Fitting a nanobody to an ASCH domain-containing protein

How can one protein surface suit both oil and charge? This site on an ASCH domain-containing protein mixes nonpolar side chains with lysines and aspartates, so a binder must cover the greasy parts without leaving buried polar groups unpartnered. Nothing here has been measured: every structure and outcome comes from a prediction model.

The target: MKCLSVKQPYADLILSGRKTIENRHWNAAYRGDLLIHASANVDAEGCKRLGIDPAKLAKGAILGKVRMVDVIKYDSLDKFRFLYTKHFAPDAYYDEGKTFGLVMTQPQRFPKPVLLKGRLGMFEVRLTRTGRIETNAKRQK

The starting nanobody: QVQLVETGGGLVQPGGSLRLSCTASGFTLGSTLVTWYRQAPGKQRELVAVIIASTGDTNYTDSVRGRFTISRDNTKNMVYLQMNSLKPEDTAVYYCNVDNSNSWGQGTQVTVSS

Modelled complex:
Amino acid sequence: MKCLSVKQPYADLILSGRKTIENRHWNAAYRGDLLIHASANVDAEGCKRLGIDPAKLAKGAILGKVRMVDVIKYDSLDKFRFLYTKHFAPDAYYDEGKTFGLVMTQPQRFPKPVLLKGRLGMFEVRLTRTGRIETNAKRQK
Amino acid sequence: QVQLVETGGGLVQPGGSLRLSCTASGFTLGSTLVTWYRQAPGKQRELVAVIIASTGDTNYTDSVRGRFTISRDNTKNMVYLQMNSLKPEDTAVYYCNVDNSNSWGQGTQVTVSS
Repeated sequence: MKCLSVKQPYADLILSGRKTIENRHWNAAYRGDLLIHASANVDAEGCKRLGIDPAKLAKGAILGKVRMVDVIKYDSLDKFRFLYTKHFAPDAYYDEGKTFGLVMTQPQRFPKPVLLKGRLGMFEVRLTRTGRIETNAKRQK
Repeated sequence: QVQLVETGGGLVQPGGSLRLSCTASGFTLGSTLVTWYRQAPGKQRELVAVIIASTGDTNYTDSVRGRFTISRDNTKNMVYLQMNSLKPEDTAVYYCNVDNSNSWGQGTQVTVSS
């Protein structure tokens, strides 16, 4: 199953259903189930802006999964800004011609976080029948 | 390329309703964001509403929230803007735009006047 590493507080916002778009500066052809991993890095400015206590956030773990259904390419700052309540990224994230939104539905938070070191981009993770991680993903080629 | 046709505009009294339609052809598999813009005479074109066609998720500018509803019929490749409780300040040419399209239709005139 594909996995995406996301900084807090945005990983929690995704799994609560508040954040339905994850912005990246790369396109993706993948559609389907996507594990959401909370990275070790926390966006402290984002926590302050959103009034979220960073001490309450899980880090370095898979928190749950979503269904990735589409990718938007933003063709203007105005469209990017108009969708703020779906992605929660500041205007400064927008880079003309290079900004994409990964569209996600059906958030499912796991009962317990599954500890794992994150990786760049989308990477492969195998789960056992009990929800344990069998890490076989290779990002380096 | 994407071709866009807006319909459903007209003259209506304050408090009235109109339903705008946006028909698109030449769709590509990556096209998922549909927006309505409006432009009043002498003003800049402004975003009014958006729908993420794949999920039905929406957003609105504050001046129309609760009065306008954007929707999509996935089987007909159409997007609608239901406009209720219309006010004179809603008078504008309304345009739809699909995703990364550089194409704009002719728009449809909405006039709210007693």

Residues are numbered sequentially along each chain, without antibody numbering. Changes are always to the binder, and each design is compared with the working design, the best so far.

We begin with D57E/V98D. Binder D57, in CDR2, hydrogen-bonds to target T20 and forms a salt bridge with K86, while V98, in CDR3, has no steady contact. Would you keep this variant or drop it? Keep it; predicted binding improves, and it becomes the working design. E57 retains both bonds and packs against T20, and D98 grazes target D75 and K79. Glutamate's extra reach may help, though either change could be responsible.

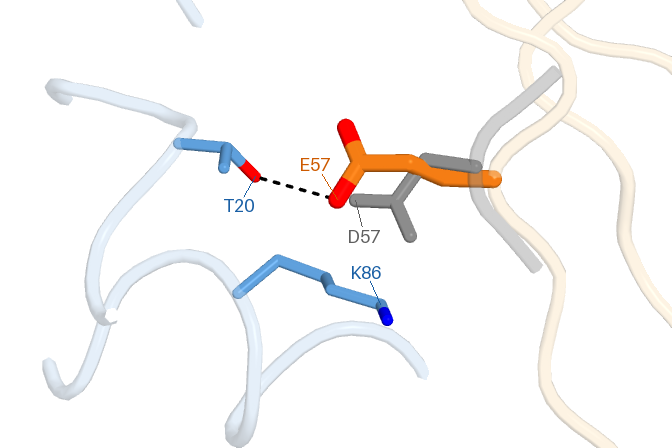
D57E beside target T20 and K86, with the old side chain gray, the new one orange and target residues blue. Dashes in these pictures mark polar contacts in a single prediction; the discussion ignores those that don't recur across predictions.

Next is L33Y/D98N. Binder L33, in CDR1, rests against target I72, K79 and L83; D98 only skims the target. In what direction, if any, does predicted binding move? Sharply downward. N98 skims as before, but Y33 loses L83, and binder T32 loses its hydrogen bond to target D70. A bulky ring may fit poorly in leucine's place.

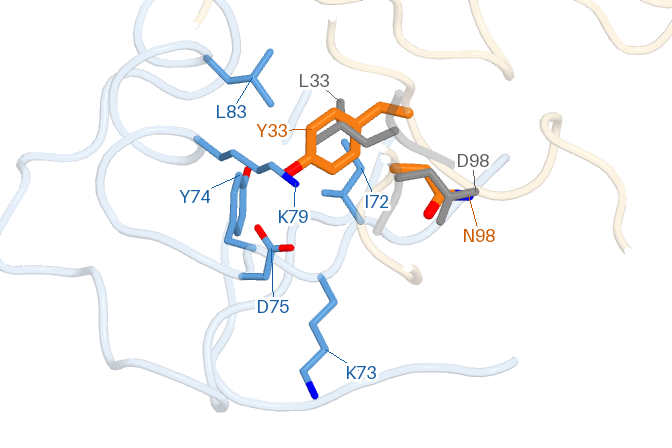
L33Y/D98N near target I72, D75, K79 and L83.

E57Q/S101R replaces the binder's salt-bridge partner for target K86 and a CDR3 serine that brushes target D75. Does it weaken or strengthen binding? The model says it weakens. Q57 still bonds to T20, but a neutral amide cannot form the salt bridge, a plausible cost. R101 finds no steady partner.

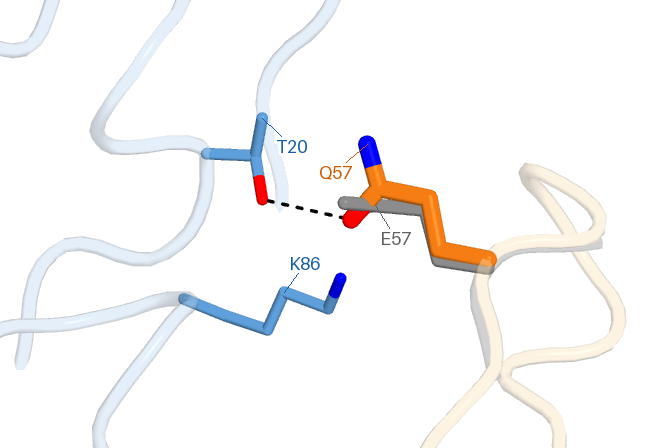
E57Q with target T20 and K86.

In I52L/D98K, the original CDR2 isoleucine touches target I21, I72 and V103, and D98 lies at the fringe. Is it true that binding would be unaffected? No, it is predicted to drop steeply. L52 keeps V103 but trades I21 and I72 for L83, while K98 remains peripheral. Altered branching or the charge reversal could be to blame.

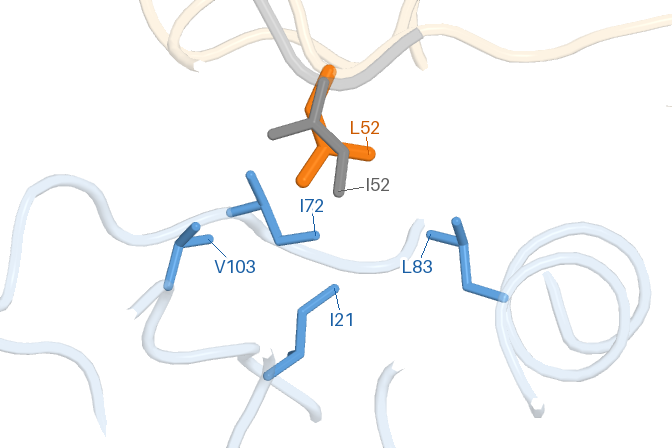
I52L among target I21, I72, L83 and V103.

S54Q/E57D alters two CDR2 residues: S54 hydrogen-bonds to target D70, and E57 spans target T20 and K86. Is it beneficial, detrimental or neutral? Strongly detrimental, by prediction. Q54 lies against V69 and D70 without the hydrogen bond, and D57 holds only T20. Aspartate reached K86 in the starting design, so its shortness cannot be the whole explanation.

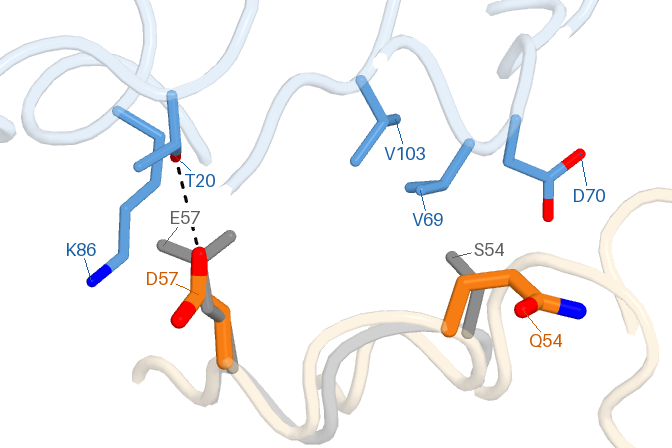
S54Q/E57D near target T20, V69, D70 and K86.

T35Q/E57Y changes a CDR1 threonine lying against target K79, along with the glutamate paired with target K86. Keep it or drop it? Drop it; modelled binding suffers badly. Q35 bonds to K79, and Y57 bonds to T85 and meets L83 and K86. These gains apparently cannot repay the loss of the T20 bond, the K86 salt bridge and binder N97's bond to K79.

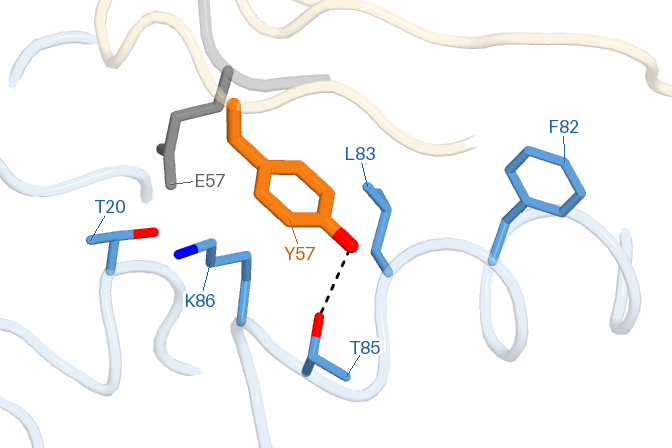
E57Y amid target T20, L83, T85 and K86.

T58V/D98E involves marginal residues: binder T58, in CDR2, brushes target K86, and D98 brushes D75 and K79. Which way does predicted binding go, if it moves? Downward. V58 stays marginal, E98 has no steady contact, and binder T32 lets go of target D70 and I72. The local contacts do not explain why.

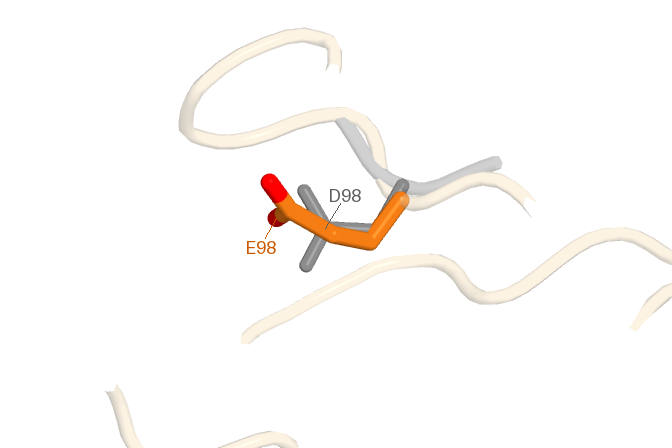
D98E, with no target residue close enough to draw.

V50R/D98Y replaces a CDR2 valine nestled against target F82 and that same outlying aspartate. Does binding strengthen or weaken? It is predicted to weaken greatly, and the model cannot place the binder reliably. With no contacts to read, we can only suspect that a long, charged arginine crowds F82.

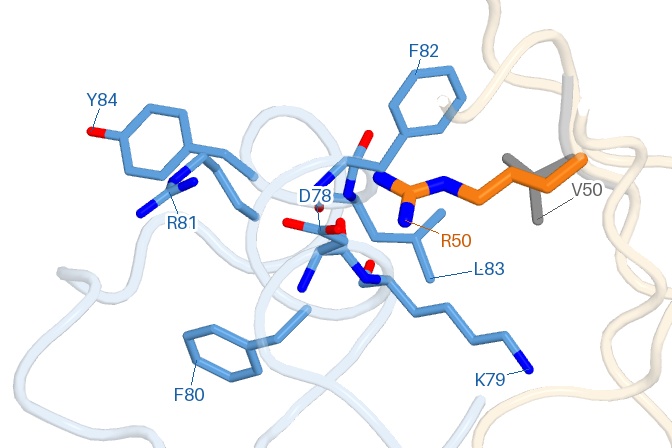
V50R laid onto the earlier design's pose, near target K79, F82 and L83.

Consider T32V/L33F in CDR1. Binder T32 hydrogen-bonds to target D70 and the backbone of V71; L33 contacts I72, K79 and L83. Would binding stay the same? No, the prediction falls heavily. V32 lacks the hydroxyl and loses both bonds, while F33 misses L83, as tyrosine did. Both losses may matter.

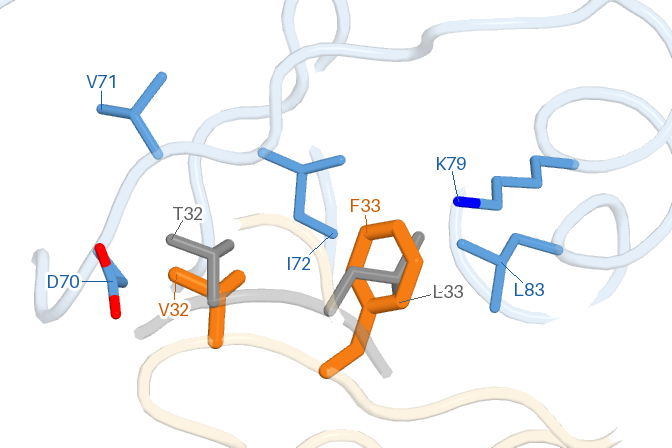
T32V/L33F against target D70, V71, I72 and L83.

T32D/D99N changes that same hydrogen-bonding threonine and a CDR3 aspartate that grazes target I72, K73 and D75. Would you call it beneficial, detrimental or neutral? Beneficial, the model says, and both changes enter the working design. D32 touches the target only lightly, but N99 bonds to K79 and the backbone of K73. Unlike aspartate, asparagine can donate hydrogen bonds and carries no charge to repel D75, which may outweigh the lost threonine bonds.

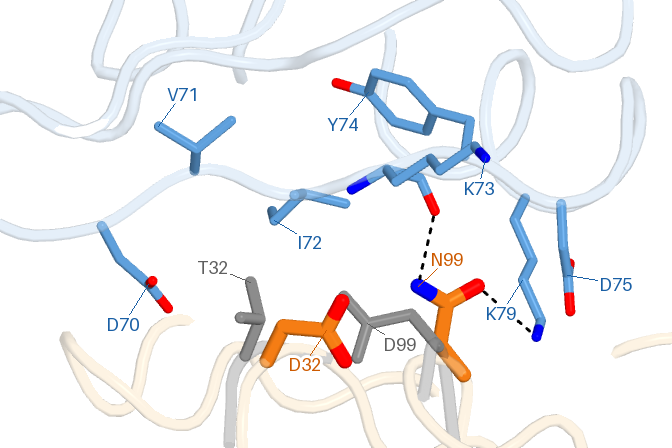
T32D/D99N along target D70, K73, D75 and K79.

L29F/A53L changes residues in CDR1 and CDR2 that have no steady target contact. Is it worth keeping? Yes; expected binding improves, and this becomes the working design. Neither new side chain gains a steady contact, yet binder D32 now bonds to target D70 and K73, and binder I52 shifts from L83 to I72. The effect seems indirect, perhaps through loop shape.

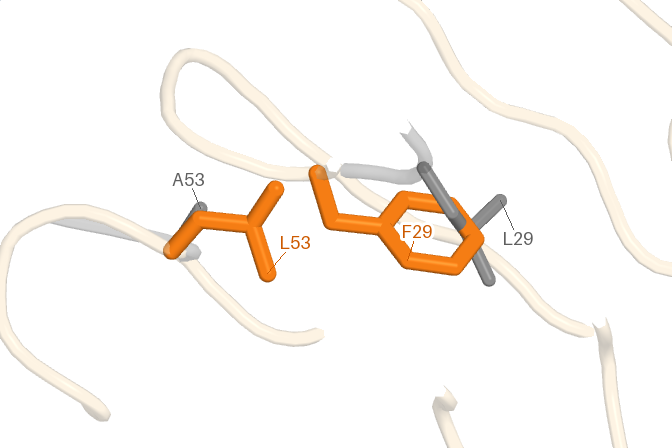
L29F/A53L, with no target residue near enough to draw.

Now take N59I/N99K. Binder N59, in CDR2, lies against target F82 and bonds to its backbone; N99 bonds to target K73 and K79. Where does predicted binding head? Down. I59 touches F82, L83 and K86 but cannot make the bond, and K99 has no steady contact. Extra nonpolar packing seems a poor trade for the amides' bonds.

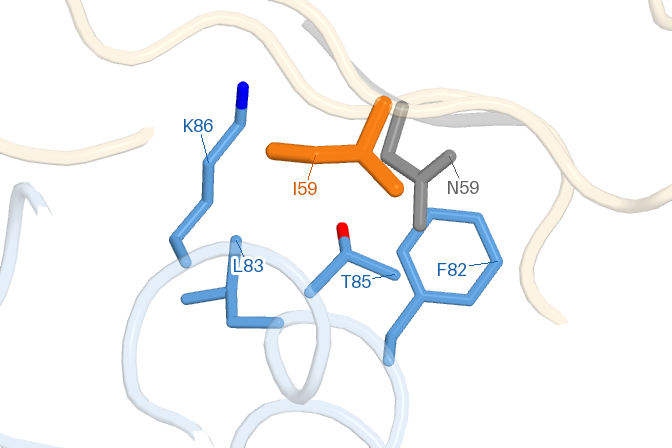
N59I beside target F82, L83 and K86.

S31D/N59D replaces a CDR1 serine that skims target D70 and the asparagine bonded to target F82. Is binding weaker or stronger? Weaker, as modelled. D31 sets its negative charge near D70, and D59 leaves F82 for a bond to T85. Repulsion and the lost backbone bond are both plausible causes.

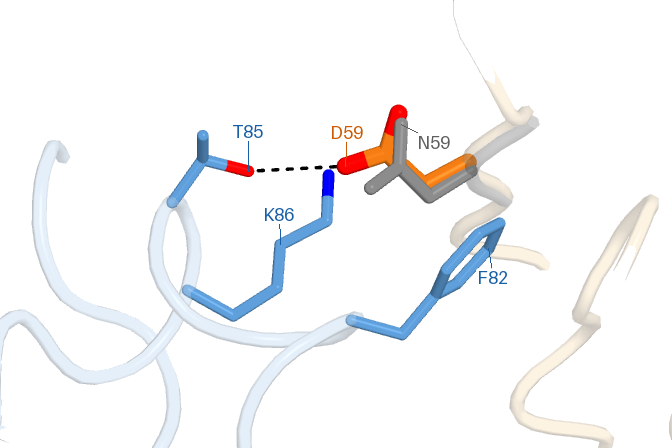
N59D near target F82, T85 and K86.

In D32T/E57N, binder D32 starts out touching target I72, with hydrogen bonds to D70 through its own backbone and to the backbone of K73; E57 holds target T20 and K86. Is binding left untouched? No, it is expected to fall. T32 merely grazes D70, and N57 merely grazes T20 and K86. Restoring threonine does not restore its earlier bonds, so two anchors appear to loosen together.

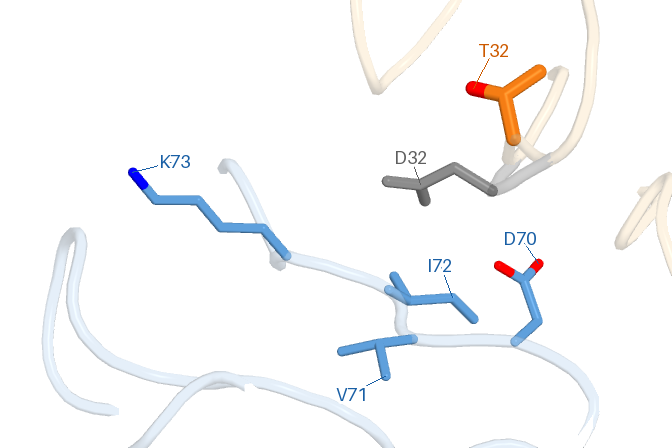
D32T beside target D70, I72 and K73.

V50W/T58R changes the valine against target F82 and the threonine skimming target K86. Helpful, harmful or neutral? Very harmful, by prediction, with no trustworthy placement of the binder. As with arginine at position 50, excess bulk is a reasonable suspicion, although R58 might also repel K86.

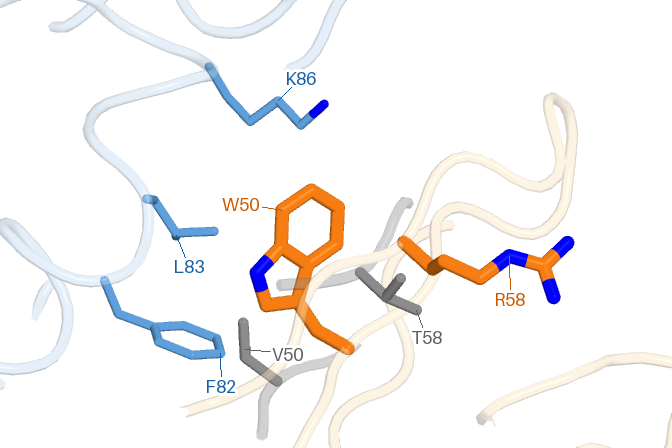
V50W/T58R near target F82, L83 and K86.

T55G/E57D shortens a CDR2 threonine resting on target T105 and the glutamate bridging to target K86. Would you keep it? Drop it; predicted binding suffers greatly. G55 hardly reaches T105, and D57 keeps the T20 bond but loses the salt bridge. Glycine may also loosen the loop.

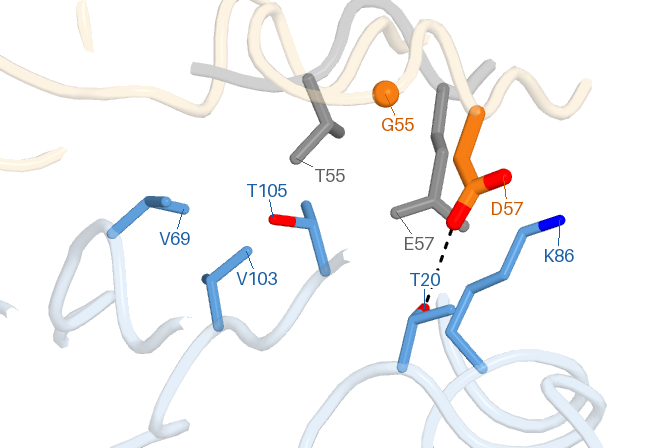
T55G/E57D near target T20, K86 and T105.

The best design overall carries L29F/T32D/A53L/D57E/V98D/D99N. It is predicted to bind far better than the start, and its interface is modelled with confidence.

Its sequence: QVQLVETGGGLVQPGGSLRLSCTASGFTFGSDLVTWYRQAPGKQRELVAVIILSTGETNYTDSVRGRFTISRDNTKNMVYLQMNSLKPEDTAVYYCNDNNSNSWGQGTQVTVSS

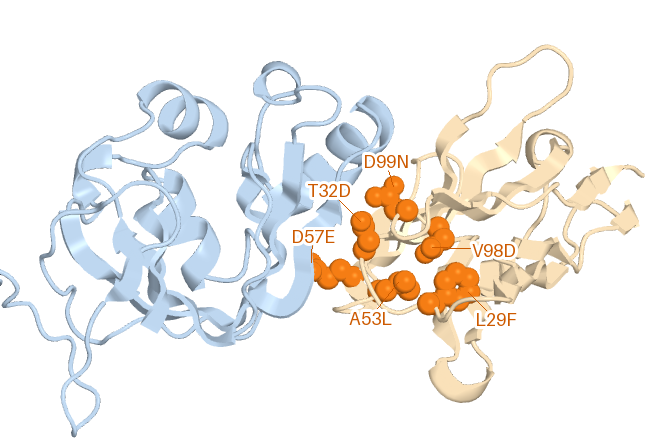
The final complex, with the target pale blue, the binder pale orange and side chains that differ from the start as orange spheres.

So what does this target want? Since changes came in pairs, single-position preferences remain inferences. The predictions favor aliphatic side chains on its nonpolar patches: binder L33 against target I72 and L83, I52 against I72 and V103, and a compact V50 against F82, which binder framework residues L47 and T61 also cover.

Around these, they favor well-placed polar partners: binder E57 for target T20 and K86, N59 for the F82 backbone, N97 and N99 for K79, and D32 and N99 for the K73 backbone, with small S54 and T55 resting on D70 and T105. Binder F29, L53 and D98 accompany predicted gains despite little or no direct contact. The predictions discourage rings at binder position 33, bulk at 50, an acid at 31 beside target D70, and giving up the glutamate at 57 or the amides at 59 and 99.